Substitutions in a minibinder against acyl carrier protein

The target was an acyl carrier protein from Pseudomonadota, one of the small proteins that carry growing acyl chains between enzymes. Its site was a largely hydrophobic helical face, bordered by polar residues and loops. The binder was a 64-residue minibinder. All structures and binding effects described here came from computation, not from measurement.

Target sequence: MNSASDRYLQQLSALLKDFTQDWDSATDEPITRETRLFADLSFESIDIIQLIVAIQEEVVKRNVPFDSLLMKEGRYVDDLSVGQIADHLAAQAG

Starting binder sequence: RRPLEALTRLVPQPDGTVILEAYLPPAGEPPADLDNPLRWVRIMQVPADEGEAATREFFEWLRR

Predicted starting complex, target first:
Amino acid sequence: MNSASDRYLQQLSALLKDFTQDWDSATDEPITRETRLFADLSFESIDIIQLIVAIQEEVVKRNVPFDSLLMKEGRYVDDLSVGQIADHLAAQAG
Amino acid sequence: RRPLEALTRLVPQPDGTVILEAYLPPAGEPPADLDNPLRWVRIMQVPADEGEAATREFFEWLRR
């Protein structure tokens, strides 16, 4: 693991596999930095909120602001990649 | 797999803004443990007079 973001990516990949394991869209394909929540994992907006709670409870063990990740220029983003989430967590945790 | 019942709150800040936070109850359970900060998600921070509009936009996005 060469960076905090790489460590979070590994944790997020494991969490996402568990998070989606019972979904009709579940797949064995590896999760990478480029994996997109809506487009590749069939997330809906509510699933993103549930994922954030899981991250807070299981990965960072604290409340983390996600507004800068969810919103750009006053609008909700069209999608999020797992790499964007990992980078966000690394920036918050330092 | 998709509960549509999110609770929201507007948390006043010293600078005159509010933070919109959301809580998703576990599936099929009433809201509990509302004081647990790990269960709340910080969605956005807006001027206090924009809190109601921000809440409406969140629920609109949640249904996408």

In the starting model, binder Leu4, Leu24 and Leu62 gathered around target Ile46, while binder Leu24, Val41, Phe58 and Trp61 covered target Ile49. The binder loop from Pro37 to Trp40 hydrogen-bonded to target Gln56 and Asn63, and binder Arg1 and Arg39 formed salt bridges with target Asp47 and Glu57, respectively. Each mutant was compared with the parent, meaning the best design up to that point. All substitutions were in the binder.

The mutant Val41Leu + Arg42His + Phe58Trp + Arg64Gln ranked far lower than the parent. In the binder's third strand, Leu41 kept target Ile49 but traded Ile52 for Val53 and Phe66, and His42 lost the packing against target Asn63 and Pro65. Binder Trp58 and Gln64 kept the old contacts. Binder Trp40 lost its bond to target Gln56 and Ile43 left target Tyr76, suggesting a disturbed strand, though no one substitution could be blamed.

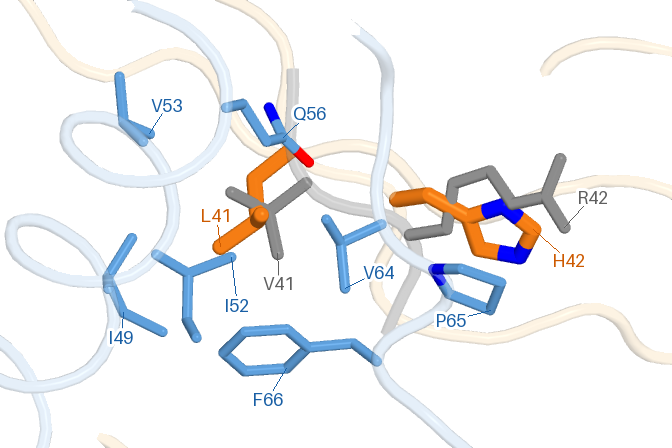
Val41Leu and Arg42His, with old side chains in gray, new ones in orange and target residues in blue, including Ile49, Ile52, Val53 and Phe66. Throughout, dashed lines are the polar contacts of just the one model drawn; a bond that most other predictions lack is treated as absent in the text.

Arg1Glu made no real difference to the prediction. The N-terminal arginine had lain against target Trp23 and paired with Asp47, whereas glutamate found no lasting partner. That salt bridge was apparently dispensable, as exposed ion pairs on flexible ends often are.

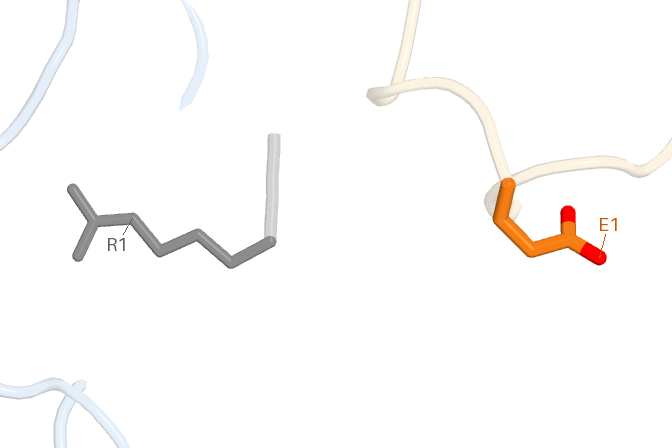
Arg1Glu, with the old binder laid onto the new pose and no target residue near enough to draw.

With Arg2Pro + Arg42Glu + Met44Arg + Asp49Ala, the design came out about level with the parent. Binder Glu42 kept target Pro65, lost Asn63 and sat near the like charge of Asp67. Binder Arg44 held target Met71 but not Tyr76, while binder Pro2 and Ala49 had no stable contact. The substitutions may each have mattered little, or their effects may have cancelled.

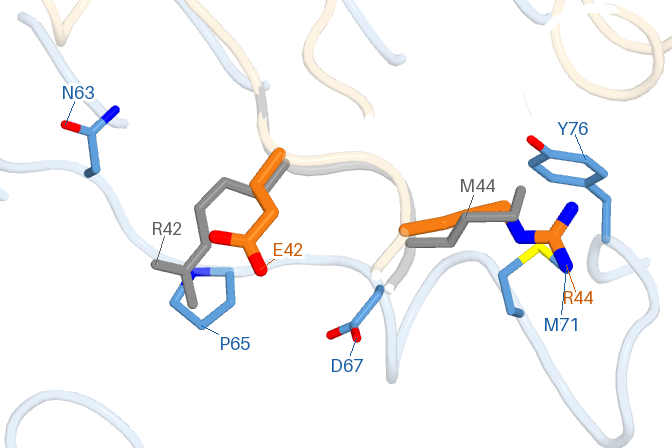
Arg42Glu and Met44Arg beside target Asn63, Pro65, Asp67, Met71 and Tyr76.

Leu24Phe + Val41Thr + Ile43Leu + Arg64His gave a large predicted loss. In the binder's second strand, Phe24 stayed on target Ile46 and Ile49 but lost Gln50. Binder Leu43 only grazed target Tyr76, and His64 gave up the backbone hydrogen bond to target Ser45. Binder Thr41 kept valine's contacts but brought a hydroxyl to target Ile49 and Ile52. Looser packing and a polar group on a greasy surface could both have contributed.

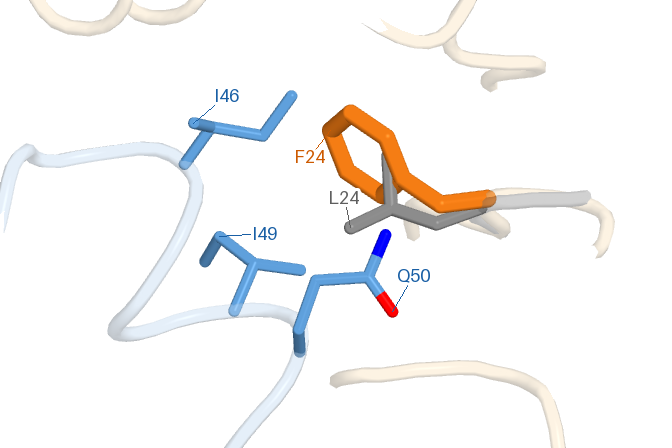
Leu24Phe with target Ile46, Ile49 and Gln50.

Arg2Lys + Ile43Phe + Phe58Leu + Leu62Thr came out behind in the prediction. Binder Phe43 reached target Ile49 and Leu70 as well as Tyr76, but in the binder's helix Leu58 no longer covered target Ile49. Binder Thr62 still met target Ile46, with a smaller, more polar side chain, and Lys2 was free of the target. The added reach of the strand may not have repaid the hydrophobic surface removed from the helix.

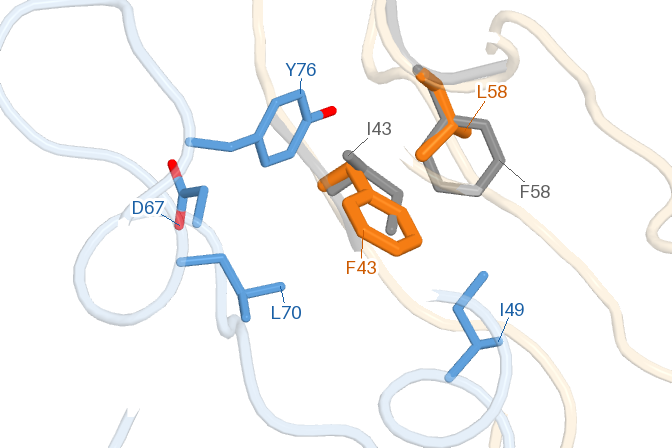
Ile43Phe and Phe58Leu near target Ile49, Asp67, Leu70 and Tyr76.

The mutant Leu38Phe + Val41His + Leu62His + Arg64Lys was inferior by the score. The pose moved, and binder positions 38, 62 and 64 all disengaged. Binder His41 lay on target Val53 instead of Ile49 and Ile52. A salt bridge formed between binder Arg42 and target Asp67, while the one between binder Arg39 and target Glu57 broke. Polar histidines were plausibly poor partners for the target's isoleucines.

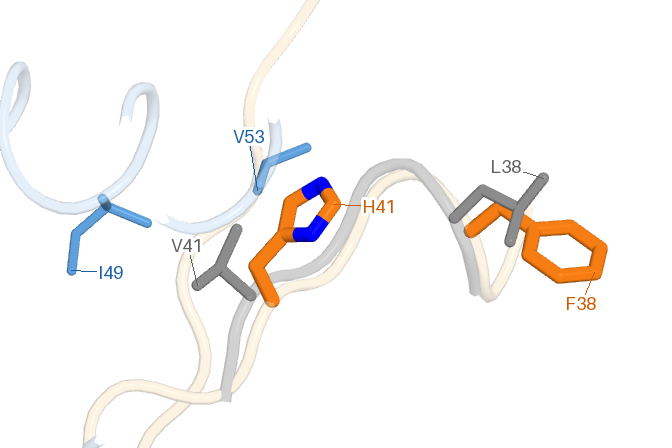
Leu38Phe and Val41His with target Ile49 and Val53, the old binder laid onto the new pose.

Phe59Gln left the ranking essentially unchanged. Neither side chain at this position in the binder's helix held a contact with the target, which probably explained the tolerance. The starting design was still the parent.

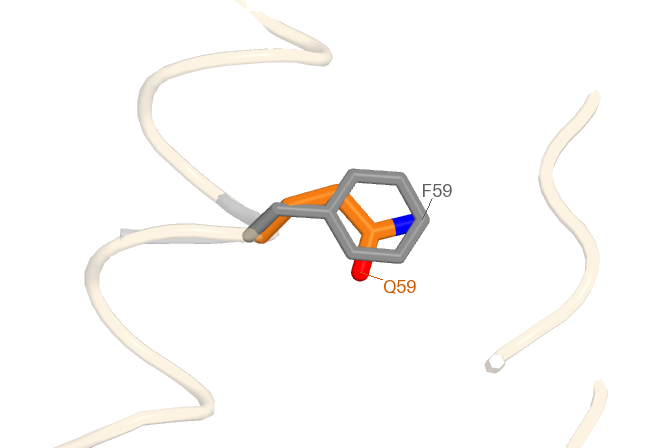
Phe59Gln, with no target residue close enough to draw.

Arg2Pro + Leu4Val + Met44Arg + Gln45Asp ranked higher and became the new parent. In the binder's first strand, Val4 packed against target Ile46 as leucine had. Binder Arg44 kept target Met71 and lost Tyr76, Pro2 lost a glancing contact with target Asp47, and Asp45 brushed target Asp67 as glutamine had. These contacts did not explain the gain. Arg2Pro and Met44Arg had already appeared in a neutral mutant, but in different company, so the credit could not be assigned.

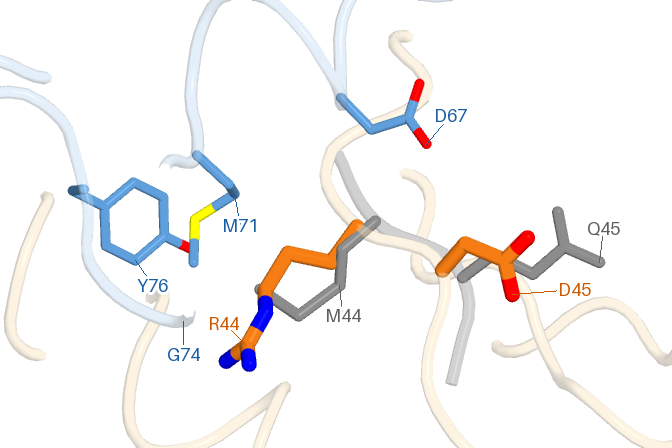
Met44Arg and Gln45Asp with target Asp67, Met71, Gly74 and Tyr76.

Pro25Tyr produced a large predicted gain and was carried forward. Neither residue made a lasting contact with the target, so the effect was presumably indirect. Proline lacks a backbone NH and fits poorly in most strands, whereas tyrosine suits them. The substitution may have steadied the binder's second strand and with it the adjacent Leu24, which sat on target Ile46 and Ile49.

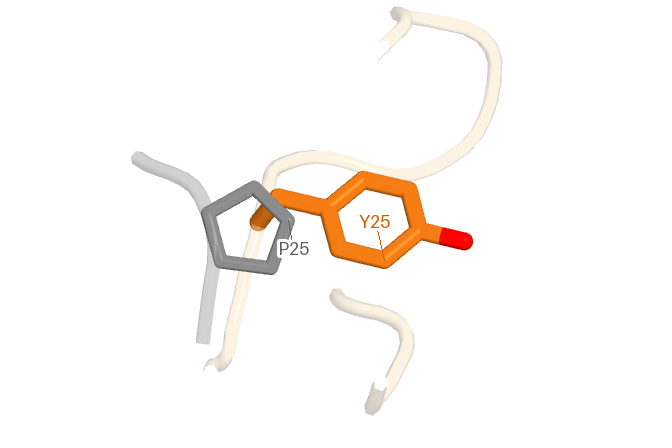
Pro25Tyr, with no target residue close enough to draw.

Leu38Phe, this time alone, was expected to hurt binding. The binder loop residue kept its backbone bond to target Gln56 and its packing against Glu57, Lys61 and Arg62, and it added packing on Gln56. The contacts offered no clear cause, although a rigid aromatic ring may have fitted this polar rim less comfortably.

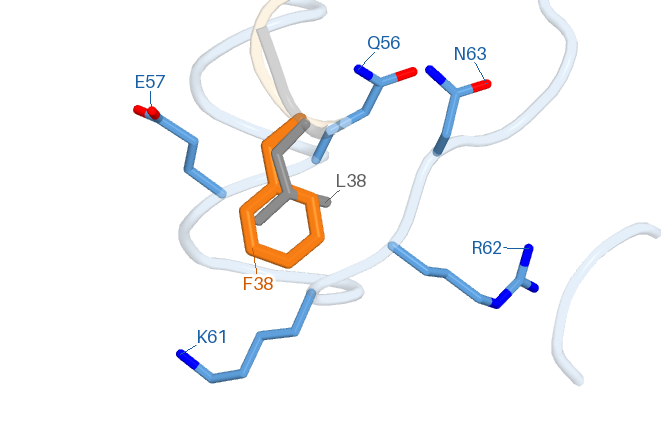
Leu38Phe among target Gln56, Glu57, Lys61, Arg62 and Asn63.

Leu38Ile ranked alongside the parent. Isoleucine met the same target residues as phenylalanine had, including the added packing on Gln56. The difference between those mutants therefore seemed to lie in side-chain size or shape.

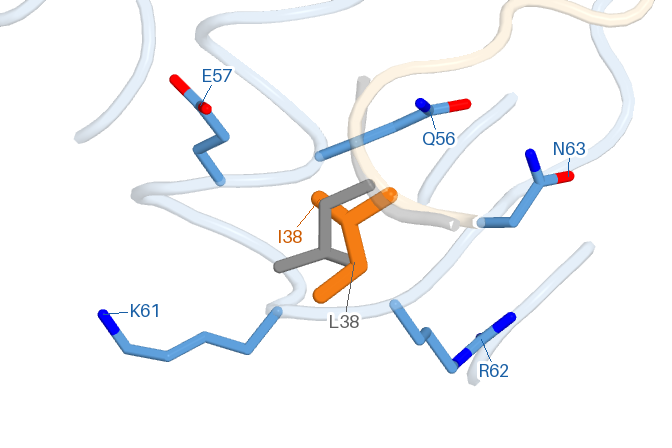
Leu38Ile among target Gln56, Glu57, Lys61, Arg62 and Asn63.

Trp40Val was a predicted loss. The backbone hydrogen bonds from this binder position to target Gln56 and Asn63 survived, so the contacts did not account for it. The large indole may have supported the loop's conformation in a way that valine could not.

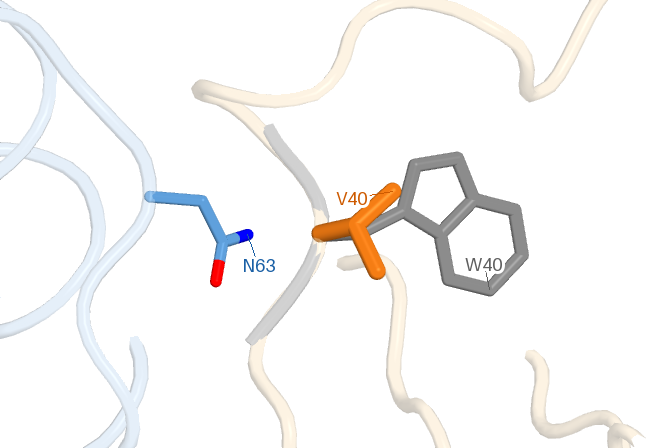
Trp40Val beside target Asn63.

Leu24Trp + Arg44Ala + Asp45Ser + Leu62Val fell far behind in the prediction. Binder Trp24, like Phe24 earlier, kept target Ile46 and Ile49 but lost Gln50, while the other substituted positions kept their partners. Elsewhere, binder Arg39 lost its salt bridge to target Glu57, and binder Trp61 and Arg64 each lost a hydrogen bond to target Ser45. New contacts, including a backbone bond from binder Arg42 to target Asp67, did not compensate. Extra bulk at the center may have unsettled the edges.

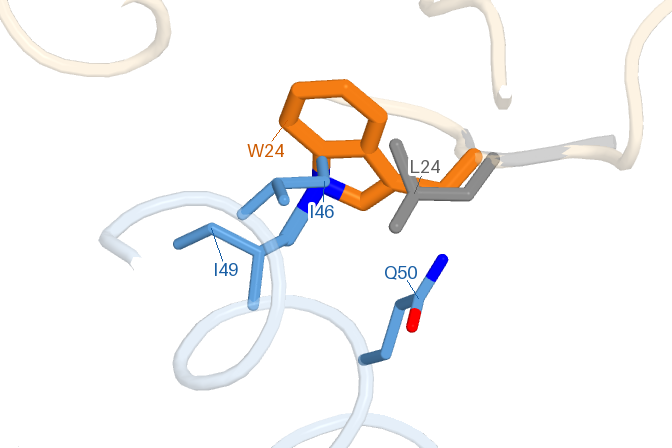
Leu24Trp with target Ile46, Ile49 and Gln50.

Glu57Val, in the binder's helix, was neutral by the score. Valine packed against target Tyr76, which glutamate had only skimmed. More hydrophobic contact with that loop residue seemed to offer little, and the parent kept its glutamate.

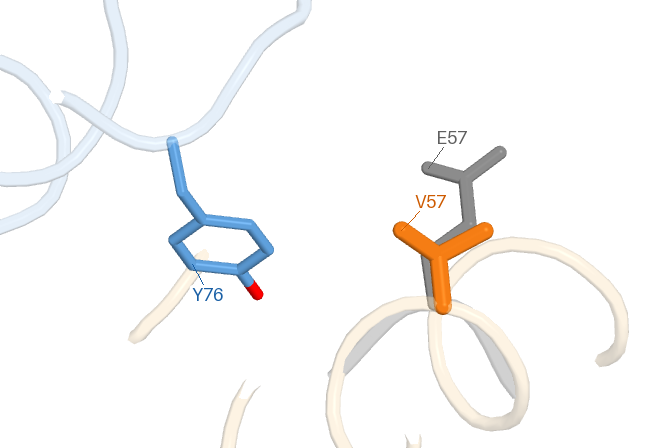
Binder Glu57Val beside target Tyr76.

The reversion Asp45Gln ranked about the same as the parent. Either residue at this position in the binder's third strand just brushed target Asp67. Binder Asp45 stayed in the parent, but it was evidently not needed to hold the earlier predicted gains.

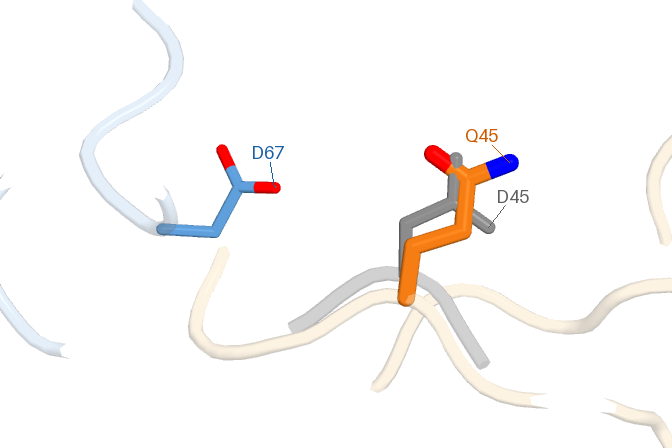
Asp45Gln beside target Asp67.

Arg64Lys was expected neither to help nor to hurt. The binder's C-terminal residue kept its hydrogen bonds to target Ser45. These involved the backbone, so another long, flexible, positive side chain could reasonably preserve them.

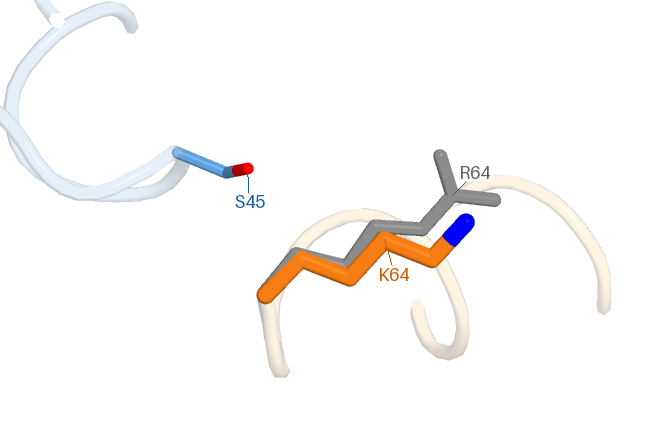
Arg64Lys beside target Ser45.

For Arg42Asn + Glu57Ile + Leu62Tyr + Arg64His, the predicted loss was large. Binder Asn42 stayed on target Pro65 but exchanged the hydrogen bond to Asn63 for a backbone bond to Phe66. Binder Ile57 reached target Tyr76, and Tyr62 remained on target Ile46. Binder His64 again lost the bonding to target Ser45, and Arg39 parted from target Glu57. The lost polar anchors were a plausible cause.

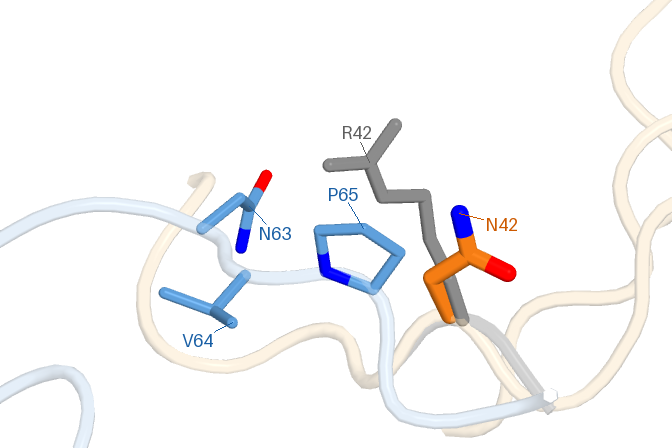
Arg42Asn with target Asn63, Val64 and Pro65.

Leu38Arg came out even with the parent in the prediction. Arginine retained leucine's contacts, added packing on target Gln56 and hydrogen-bonded to the backbone of target Lys61. This binder loop position thus accepted a long, charged side chain as well as aliphatic ones, suggesting that phenylalanine's trouble had been its rigid ring more than its size.

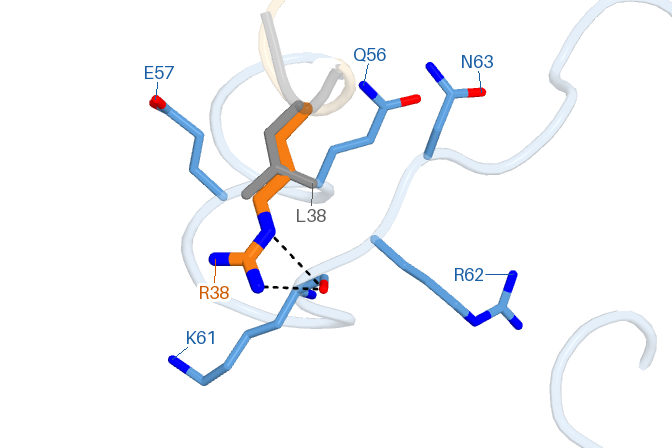
Leu38Arg among target Gln56, Glu57, Lys61, Arg62 and Asn63.

Leu24Phe + Arg42Glu + Ile43Leu + Arg64Trp ranked far below the parent. Binder Phe24 lost target Gln50, Leu43 lost its packing on target Tyr76, and Trp64 scarcely reached target Ser45. Binder Glu42 swapped the bond to target Asn63 for a backbone bond to Phe66 and put negative charge near Asp67. Much of this echoed the earlier mutant containing Leu24Phe + Ile43Leu, though neither substitution was tested alone.

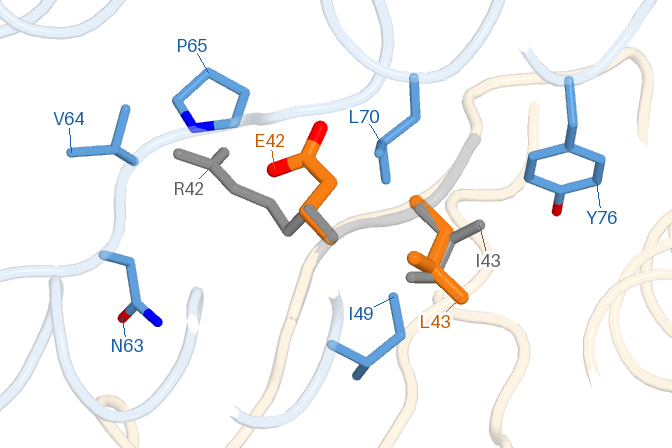
Arg42Glu and Ile43Leu with target Ile49, Asn63, Val64, Pro65, Leu70 and Tyr76.

The best design overall carried Arg2Pro + Leu4Val + Pro25Tyr + Met44Arg + Gln45Asp. It ranked far higher than the starting design, and its interface was predicted with confidence.

Final binder sequence: RPPVEALTRLVPQPDGTVILEAYLYPAGEPPADLDNPLRWVRIRDVPADEGEAATREFFEWLRR

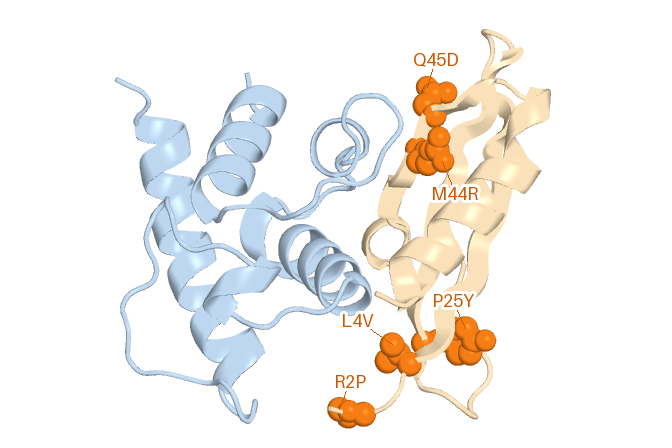
The whole final complex, with the target in pale blue, the binder in pale orange and the side chains that differ from the start as orange spheres.

Taken together, the predictions favored a close hydrophobic fit over target Ile46, Ile49 and Ile52, supplied by aliphatic side chains at binder positions 4, 24, 41 and 62 and by the rings of binder Phe58 and Trp61, with binder Ile43 alongside on target Tyr76. Around that core, the best model kept backbone hydrogen bonds from the binder loop to target Gln56 and Asn63 and from the binder's C-terminal end to target Ser45, while binder Arg39 and Arg42 met target Glu57 and Asn63. In the binder, tryptophan was preferred to valine at position 40, leucine, isoleucine or arginine served at 38, and arginine or lysine served at 64. The clearest single gain came from tyrosine in place of proline at binder position 25, probably through support of the fold.

The predictions disfavored phenylalanine at binder position 38. They also went against mutants with aromatic rings at binder positions 24 or 64, polar side chains at 41 or 62, or leucine at 43, although those substitutions were only seen in combination. Extra contacts at the rim brought no predicted benefit on their own.